# A nanobody against Helicobacter pylori thiol peroxidase

The nanobody covers a patch of Helicobacter pylori thiol peroxidase formed by a helix, the loop and strand that follow it, and a neighbouring stretch from earlier in the chain. The effects on binding described here are predictions from modelled interfaces, so neither structures nor outcomes are measured.

Target sequence: MQKVTFKEETYQLEGKALKVGDKAPDVKLVNGDLQEVNLLKQGVRFQVVSALPSLTGSVCLLQAKHFNEQAGKLPSVSFSVISMDLPFSQGQICGAEGIKDLRILSDFRYKAFGENYGVLLGKGSLQGLLARSVFVLDDKGVVIYKEIVQNILEEPNYEALLKVLK

Starting nanobody (VHH): EVQLVESGGGLVQPGGSLRLSCAASGFFFGYHVMYWVRQAPGKGLEWVSEINGNGDKTKYADSVEGRFTISRDNAKNTLYLQMNSLRPEDTAVYYCAKGDRDYTRLLSIIRSRGQGTLVTVSS

Numbering is sequential along each chain and follows no antibody scheme. In the starting model, the binder's CDR1 sets F28 and H32 against target D33, Y31 against the helix at target F88, G91 and Q92, and V33 against target G98 and K100. In CDR2, binder N52, G53 and N54 hydrogen-bond to the helix backbone, and binder K57 pairs with target E97. CDR3 lies along target K100 and R103. This design is the first running best.

## 1. Y31F

For the binder in complex with the target, Y31F is predicted to be affinity-neutral. Either ring rests on target F88, G91 and Q92, which suggests that the hydroxyl adds little. The binder keeps Y31.

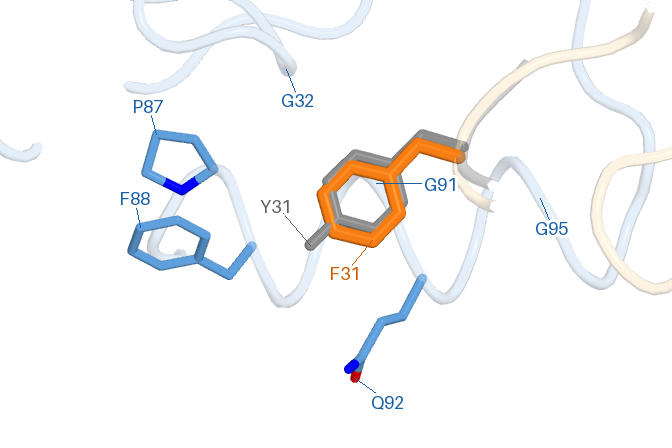
Y31F, with the old side chain in gray, the new one in orange, and target residues including F88, G91 and Q92 in blue. Only one of the repeated predictions is pictured each time, with dashes for its possible hydrogen bonds; some don't hold up in repeat predictions, and the text doesn't count them.

## 2. Y31F/R101Y

Y31F/R101Y is expected to render the binder far less potent at binding the target. The model finds no reliable pose, so there are no contacts to interpret. Since Y31F alone is neutral, the loss points to tyrosine replacing binder R101, which lies against target C94, I99 and K100. Neither substitution is kept.

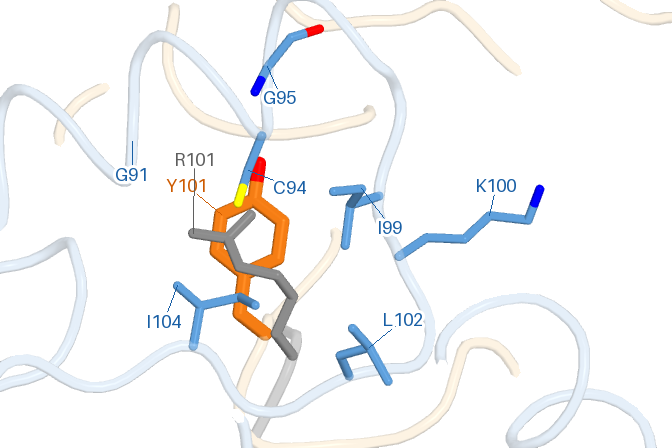
R101Y beside target C94, I99 and K100.

## 3. Y31T/G53N

Relative to the running best, Y31T/G53N is predicted to be highly detrimental to binding, and is dropped. Its placement on the target is uncertain. Threonine removes the binder's ring from the helix, and asparagine may crowd the spot where binder G53 bonds to the backbone of target G95. Either could be responsible.

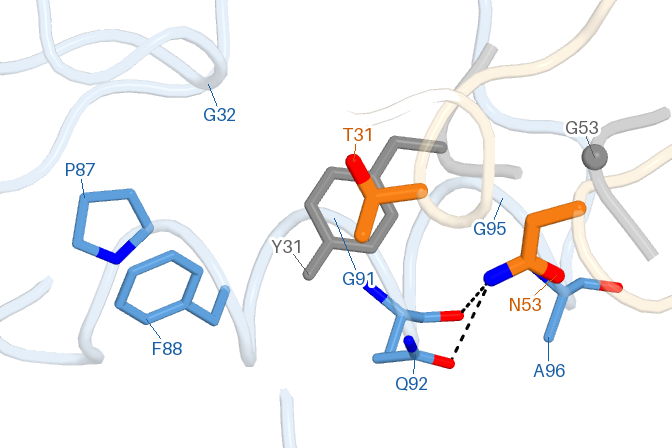
Y31T/G53N with target F88, G91, Q92 and G95.

## 4. Y31F/R101G

The Y31F/R101G variant is predicted to bind about as strongly as the running best. Binder F31 holds the helix contacts, while G101 only grazes target residues 100 to 103. The salt bridges of binder E50, K57 and K98 disappear, perhaps offset by new packing from binder F28, D102 and T104. The arginine appears dispensable, but the starting design stays.

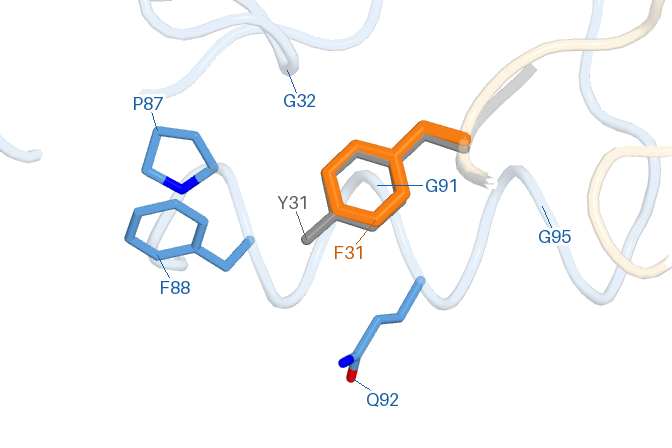
Y31F near target G32, F88, G91 and Q92.

## 5. K57H/T104F

Computed binding after K57H/T104F is weaker. Binder F104 settles against target G72 and P75, but H57 gives up the salt bridge to target E97, and binder N52 loses its hydrogen bonds to the helix backbone. The added packing seems not to repay these polar losses, and the pair is set aside.

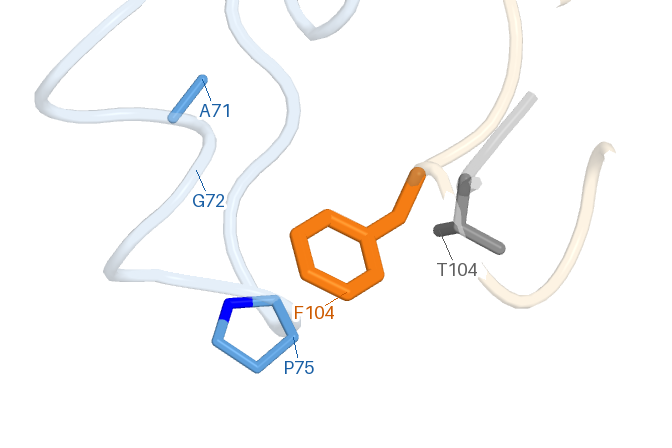
T104F beside target A71, G72 and P75.

## 6. V33W/R101N

In the model, V33W/R101N disfavors binding and is not retained. Binder W33 and N101 hydrogen-bond to the backbone of target G98 and L102, respectively. However, binder Y31, N52 and K57 lose contacts with target F88, A96 and E97, so gains on the loop may come at the helix's expense.

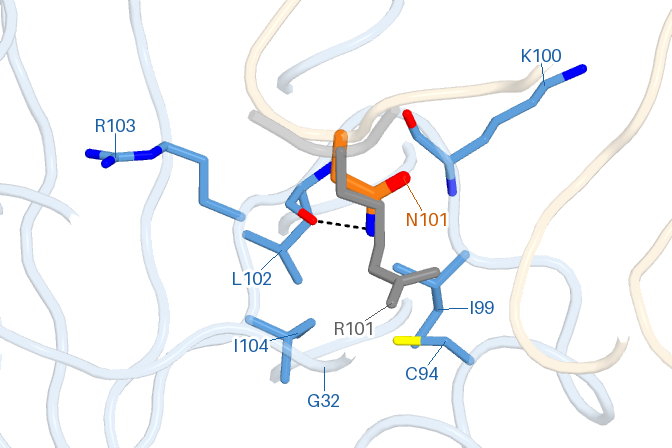
R101N among target K100, L102 and R103.

## 7. Y31M/R101L

Y31M/R101L is predicted to be a strongly affinity-reducing change, and is discarded. The binder trades an aromatic ring on the helix and an arginine beside the target loop for nonpolar, nonaromatic side chains. No dependable pose emerges to show which matters more.

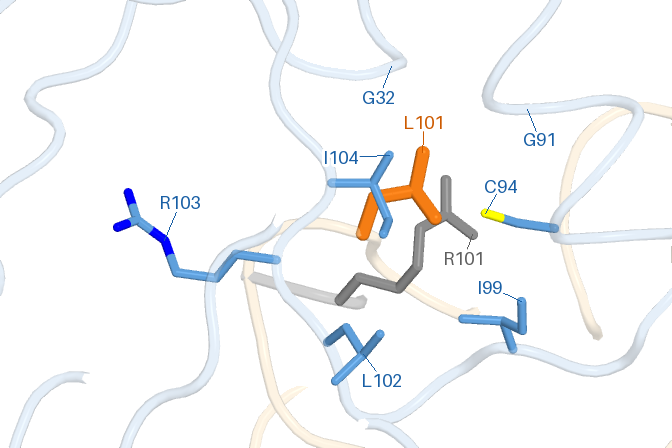
R101L with target C94, I99, L102 and I104.

## 8. H32R/V33Y

H32R/V33Y renders the modelled binder much less potent at binding. Binder R32 forms a salt bridge with target D33 in place of histidine's hydrogen bond and packing, and binder Y33 still covers target G98 and K100. Contacts with target F88, G95 and A96 are lost, again suggesting a loosened hold on the helix. The running best is unchanged.

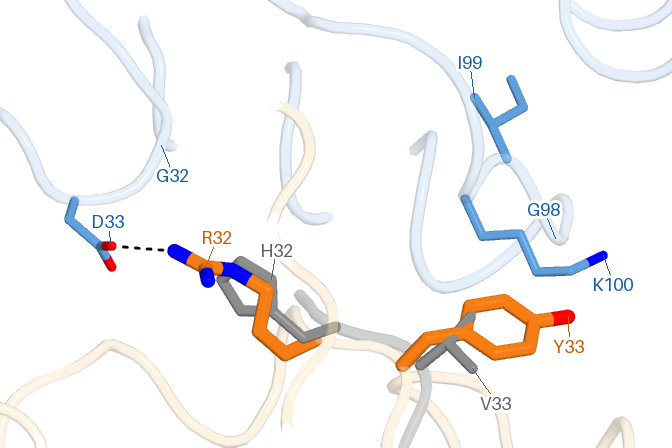
H32R/V33Y beside target D33, G98 and K100.

## 9. R101Q

R101Q is predicted to be slightly beneficial for binding. Where arginine lies on target C94, I99 and K100, glutamine lies on target K100, L102, R103 and I104 and hydrogen-bonds to the I104 backbone. A neutral amide plausibly suits this accessible backbone between basic side chains, although binder D102 loses its bond to target N31. The variant becomes the running best.

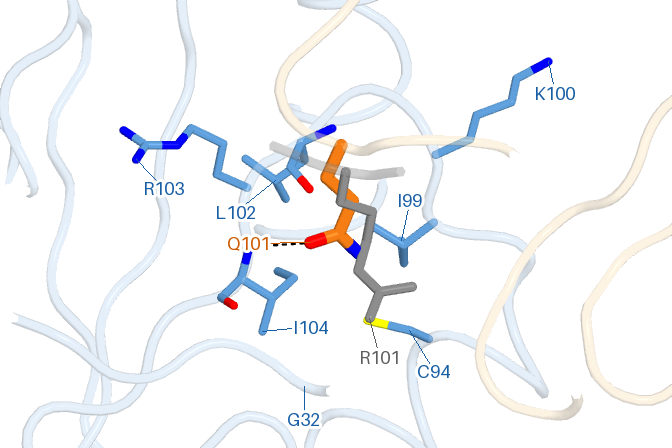
R101Q among target K100, L102, R103 and I104.

## 10. F28Y/Q101R

The F28Y/Q101R variant is expected to bind less strongly. Binder Y28 reproduces phenylalanine's contacts with target D33 and L34, while the restored arginine exchanges the bond to target I104 for a backbone bond with target R103. The reversal probably explains some of the loss, though the tyrosine's share is unknown. Binder F28 and Q101 stay.

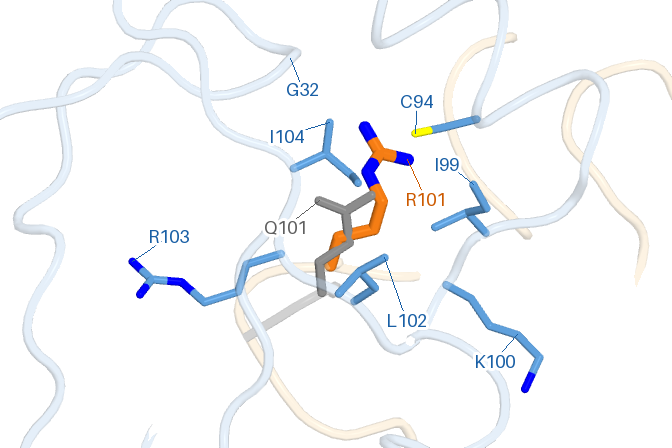
Q101R near target C94, I99, K100 and R103.

## 11. V33E/T104M

Predicted binding after V33E/T104M is about the same. Binder E33 gains a salt bridge to target K100 but lacks valine's contact with target G98, and binder M104 leans on target P75. Loss of the bridge from binder K57 to target E97 may help cancel the gains. The pair is not carried forward.

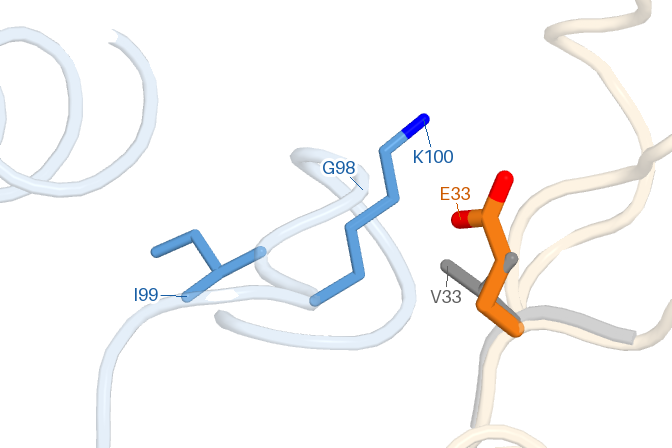
V33E with target G98, I99 and K100.

## 12. F28S/Q101W

F28S/Q101W is computed to disfavor binding heavily, and is dropped. The pose is too uncertain to read. Serine removes the ring that covers target D33 and L34, and tryptophan may be too bulky for the glutamine's site, but these effects cannot be separated.

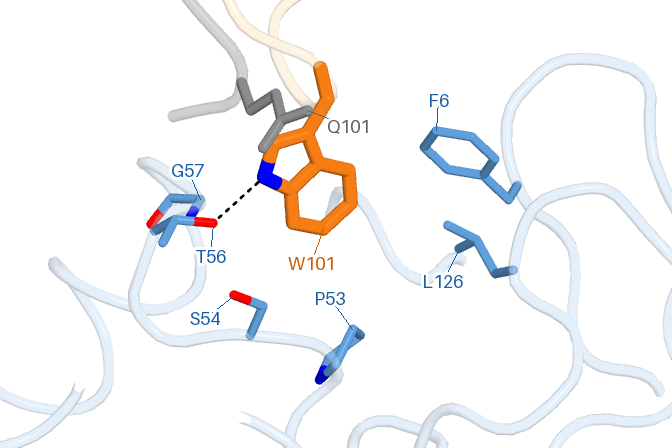
Q101W, with the earlier binder superimposed on the variant's pose, near target F6, P53 and L126.

## 13. Y103W

Y103W is an affinity-neutral change in the model. Binder Y103 has no lasting contact with the target, and tryptophan merely brushes target K100 and D101, so the larger ring seems to have little to engage. Binder D102 adds packing on target R103, but the running best stands.

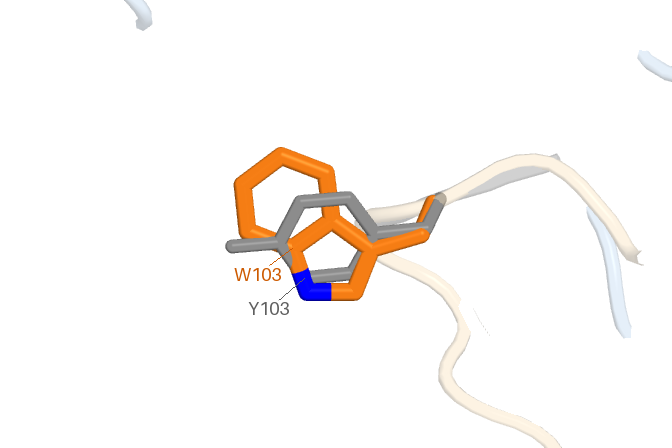
Y103W, with no target residue near enough to be drawn.

## 14. N52Y/K57A

N52Y/K57A is predicted to leave the binder far less potent, and is not adopted. It removes both the amide that bonds to the backbone of target G95 and A96 and the charge that pairs with target E97. A lost grip on the helix end is plausible, though no trustworthy pose confirms it.

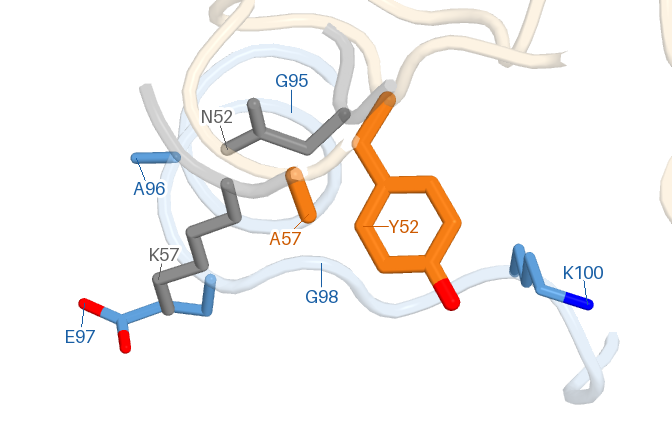
N52Y/K57A beside target G95, A96 and E97.

## 15. G99D/R105G

Relative to the running best, G99D/R105G is expected to benefit binding. Binder D99 reaches target K100, where glycine has no stable contact, and removing binder R105 takes a positive charge away from that same lysine. Binder K59 also no longer sits close to it. Better charge matching is a reasonable explanation, with neither substitution tested alone. Both enter the running best.

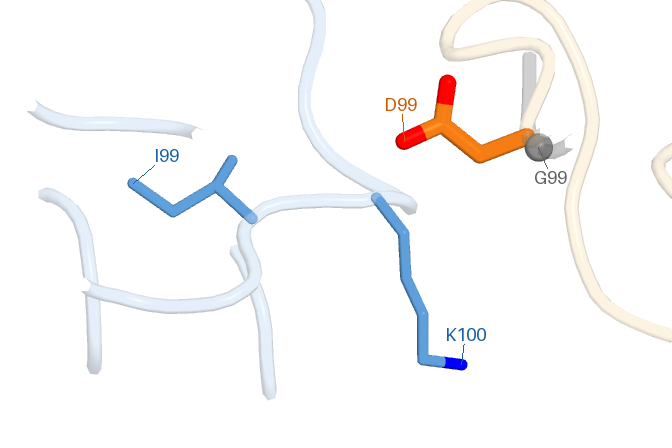
G99D next to target I99 and K100.

## 16. V33D/Y103K

Modelled binding after V33D/Y103K is much weaker, and the complex has no convincing pose. Aspartate replaces the valine lying on target G98 and K100 and may crowd negative charge near binder D99, while the new lysine could repel target K100. Both ideas are conjecture, and neither substitution is kept.

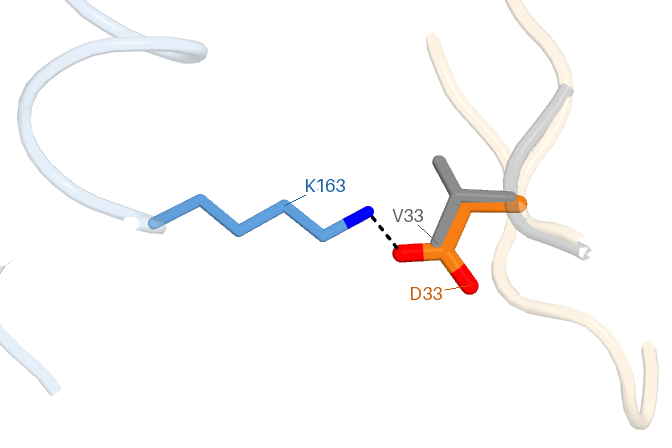
V33D, with the earlier binder overlaid on the variant's pose, near target K163.

## 17. T104P/L107E

T104P/L107E, within CDR3, is predicted to favor binding and is carried forward. Binder P104 touches target D101 just as threonine does, and binder position 107 still makes no persistent contact. Binder Q101 gains a backbone partner in target L102, while binder K57 loses one in target A96. These contacts explain little, though proline may stiffen the loop in a useful shape.

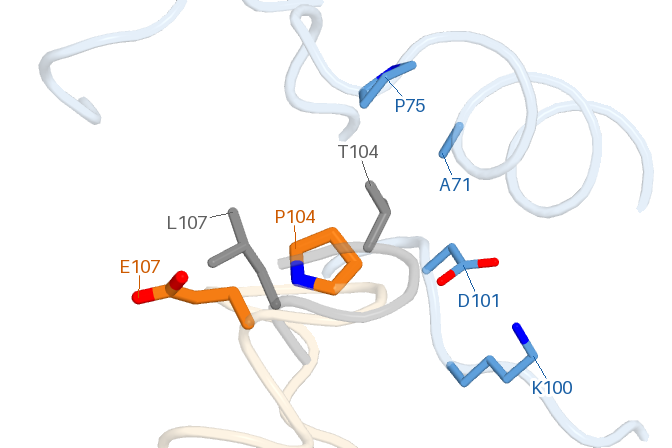
T104P/L107E with target A71, P75, K100 and D101.

## 18. F27K/H32Y

The F27K/H32Y variant is predicted to bind far less strongly. Binder K27 loses phenylalanine's faint contact with target D33, and binder Y32 keeps a hydrogen bond to that aspartate but no longer packs against it. Binder F28 also loses its backbone bond there, and binder Y31 leaves target Q92. This suggests that CDR1 sits less well despite some new contacts, and the pair is dropped.

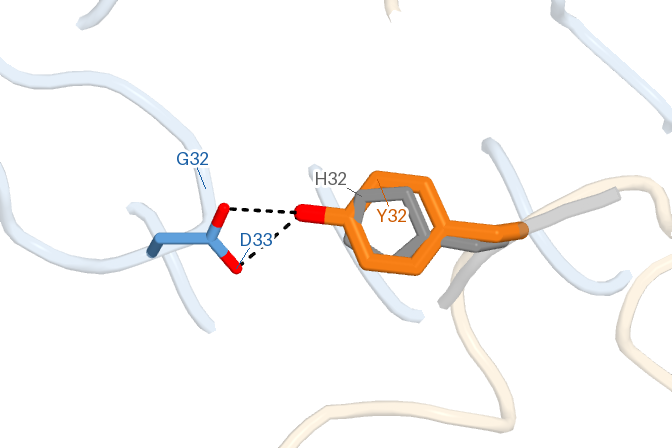
H32Y beside target G32 and D33.

## The final design and what the target favors

The overall best is variant 17, which carries G99D/R101Q/T104P/R105G/L107E, all in CDR3. Its interface is modelled with confidence, and its predicted binding is far better than that of the starting design.

Final sequence: EVQLVESGGGLVQPGGSLRLSCAASGFFFGYHVMYWVRQAPGKGLEWVSEINGNGDKTKYADSVEGRFTISRDNAKNTLYLQMNSLRPEDTAVYYCAKDDQDYPGLESIIRSRGQGTLVTVSS

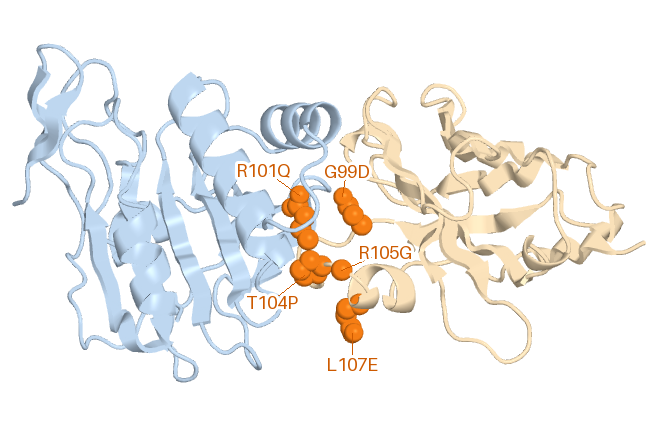
The final complex, with the target in pale blue, the binder in pale orange and the side chains that differ from the start as orange spheres.

The predictions favor preserving the hold of CDR1 and CDR2. Binder F28 and H32 cover target D33, an aromatic ring at binder position 31 (tyrosine or phenylalanine) lies on the helix, and compact binder V33 meets target G98 and K100. The N52, G53 and N54 turn of the binder bonds to the backbone at the helix end, while binder K57 supplies a positive partner for target E97.

In CDR3, they favor glutamine at binder position 101 to bond with the target backbone, and acidic binder D99 and D102 facing target K100 and R103. Glycine in place of binder R105 is favored together with D99, as is the binder pair P104 and E107, although individual contributions are unresolved.

The predictions argue against large aromatics at binder position 101, and probably against positive charge beside target K100. Variants with bulkier residues at binder positions 32, 52 or 53, or with aromatics or aspartate at 33, also fare poorly, always alongside another substitution. An added salt bridge or hydrogen bond brings no predicted gain in the variants that also give up several contacts on the target helix.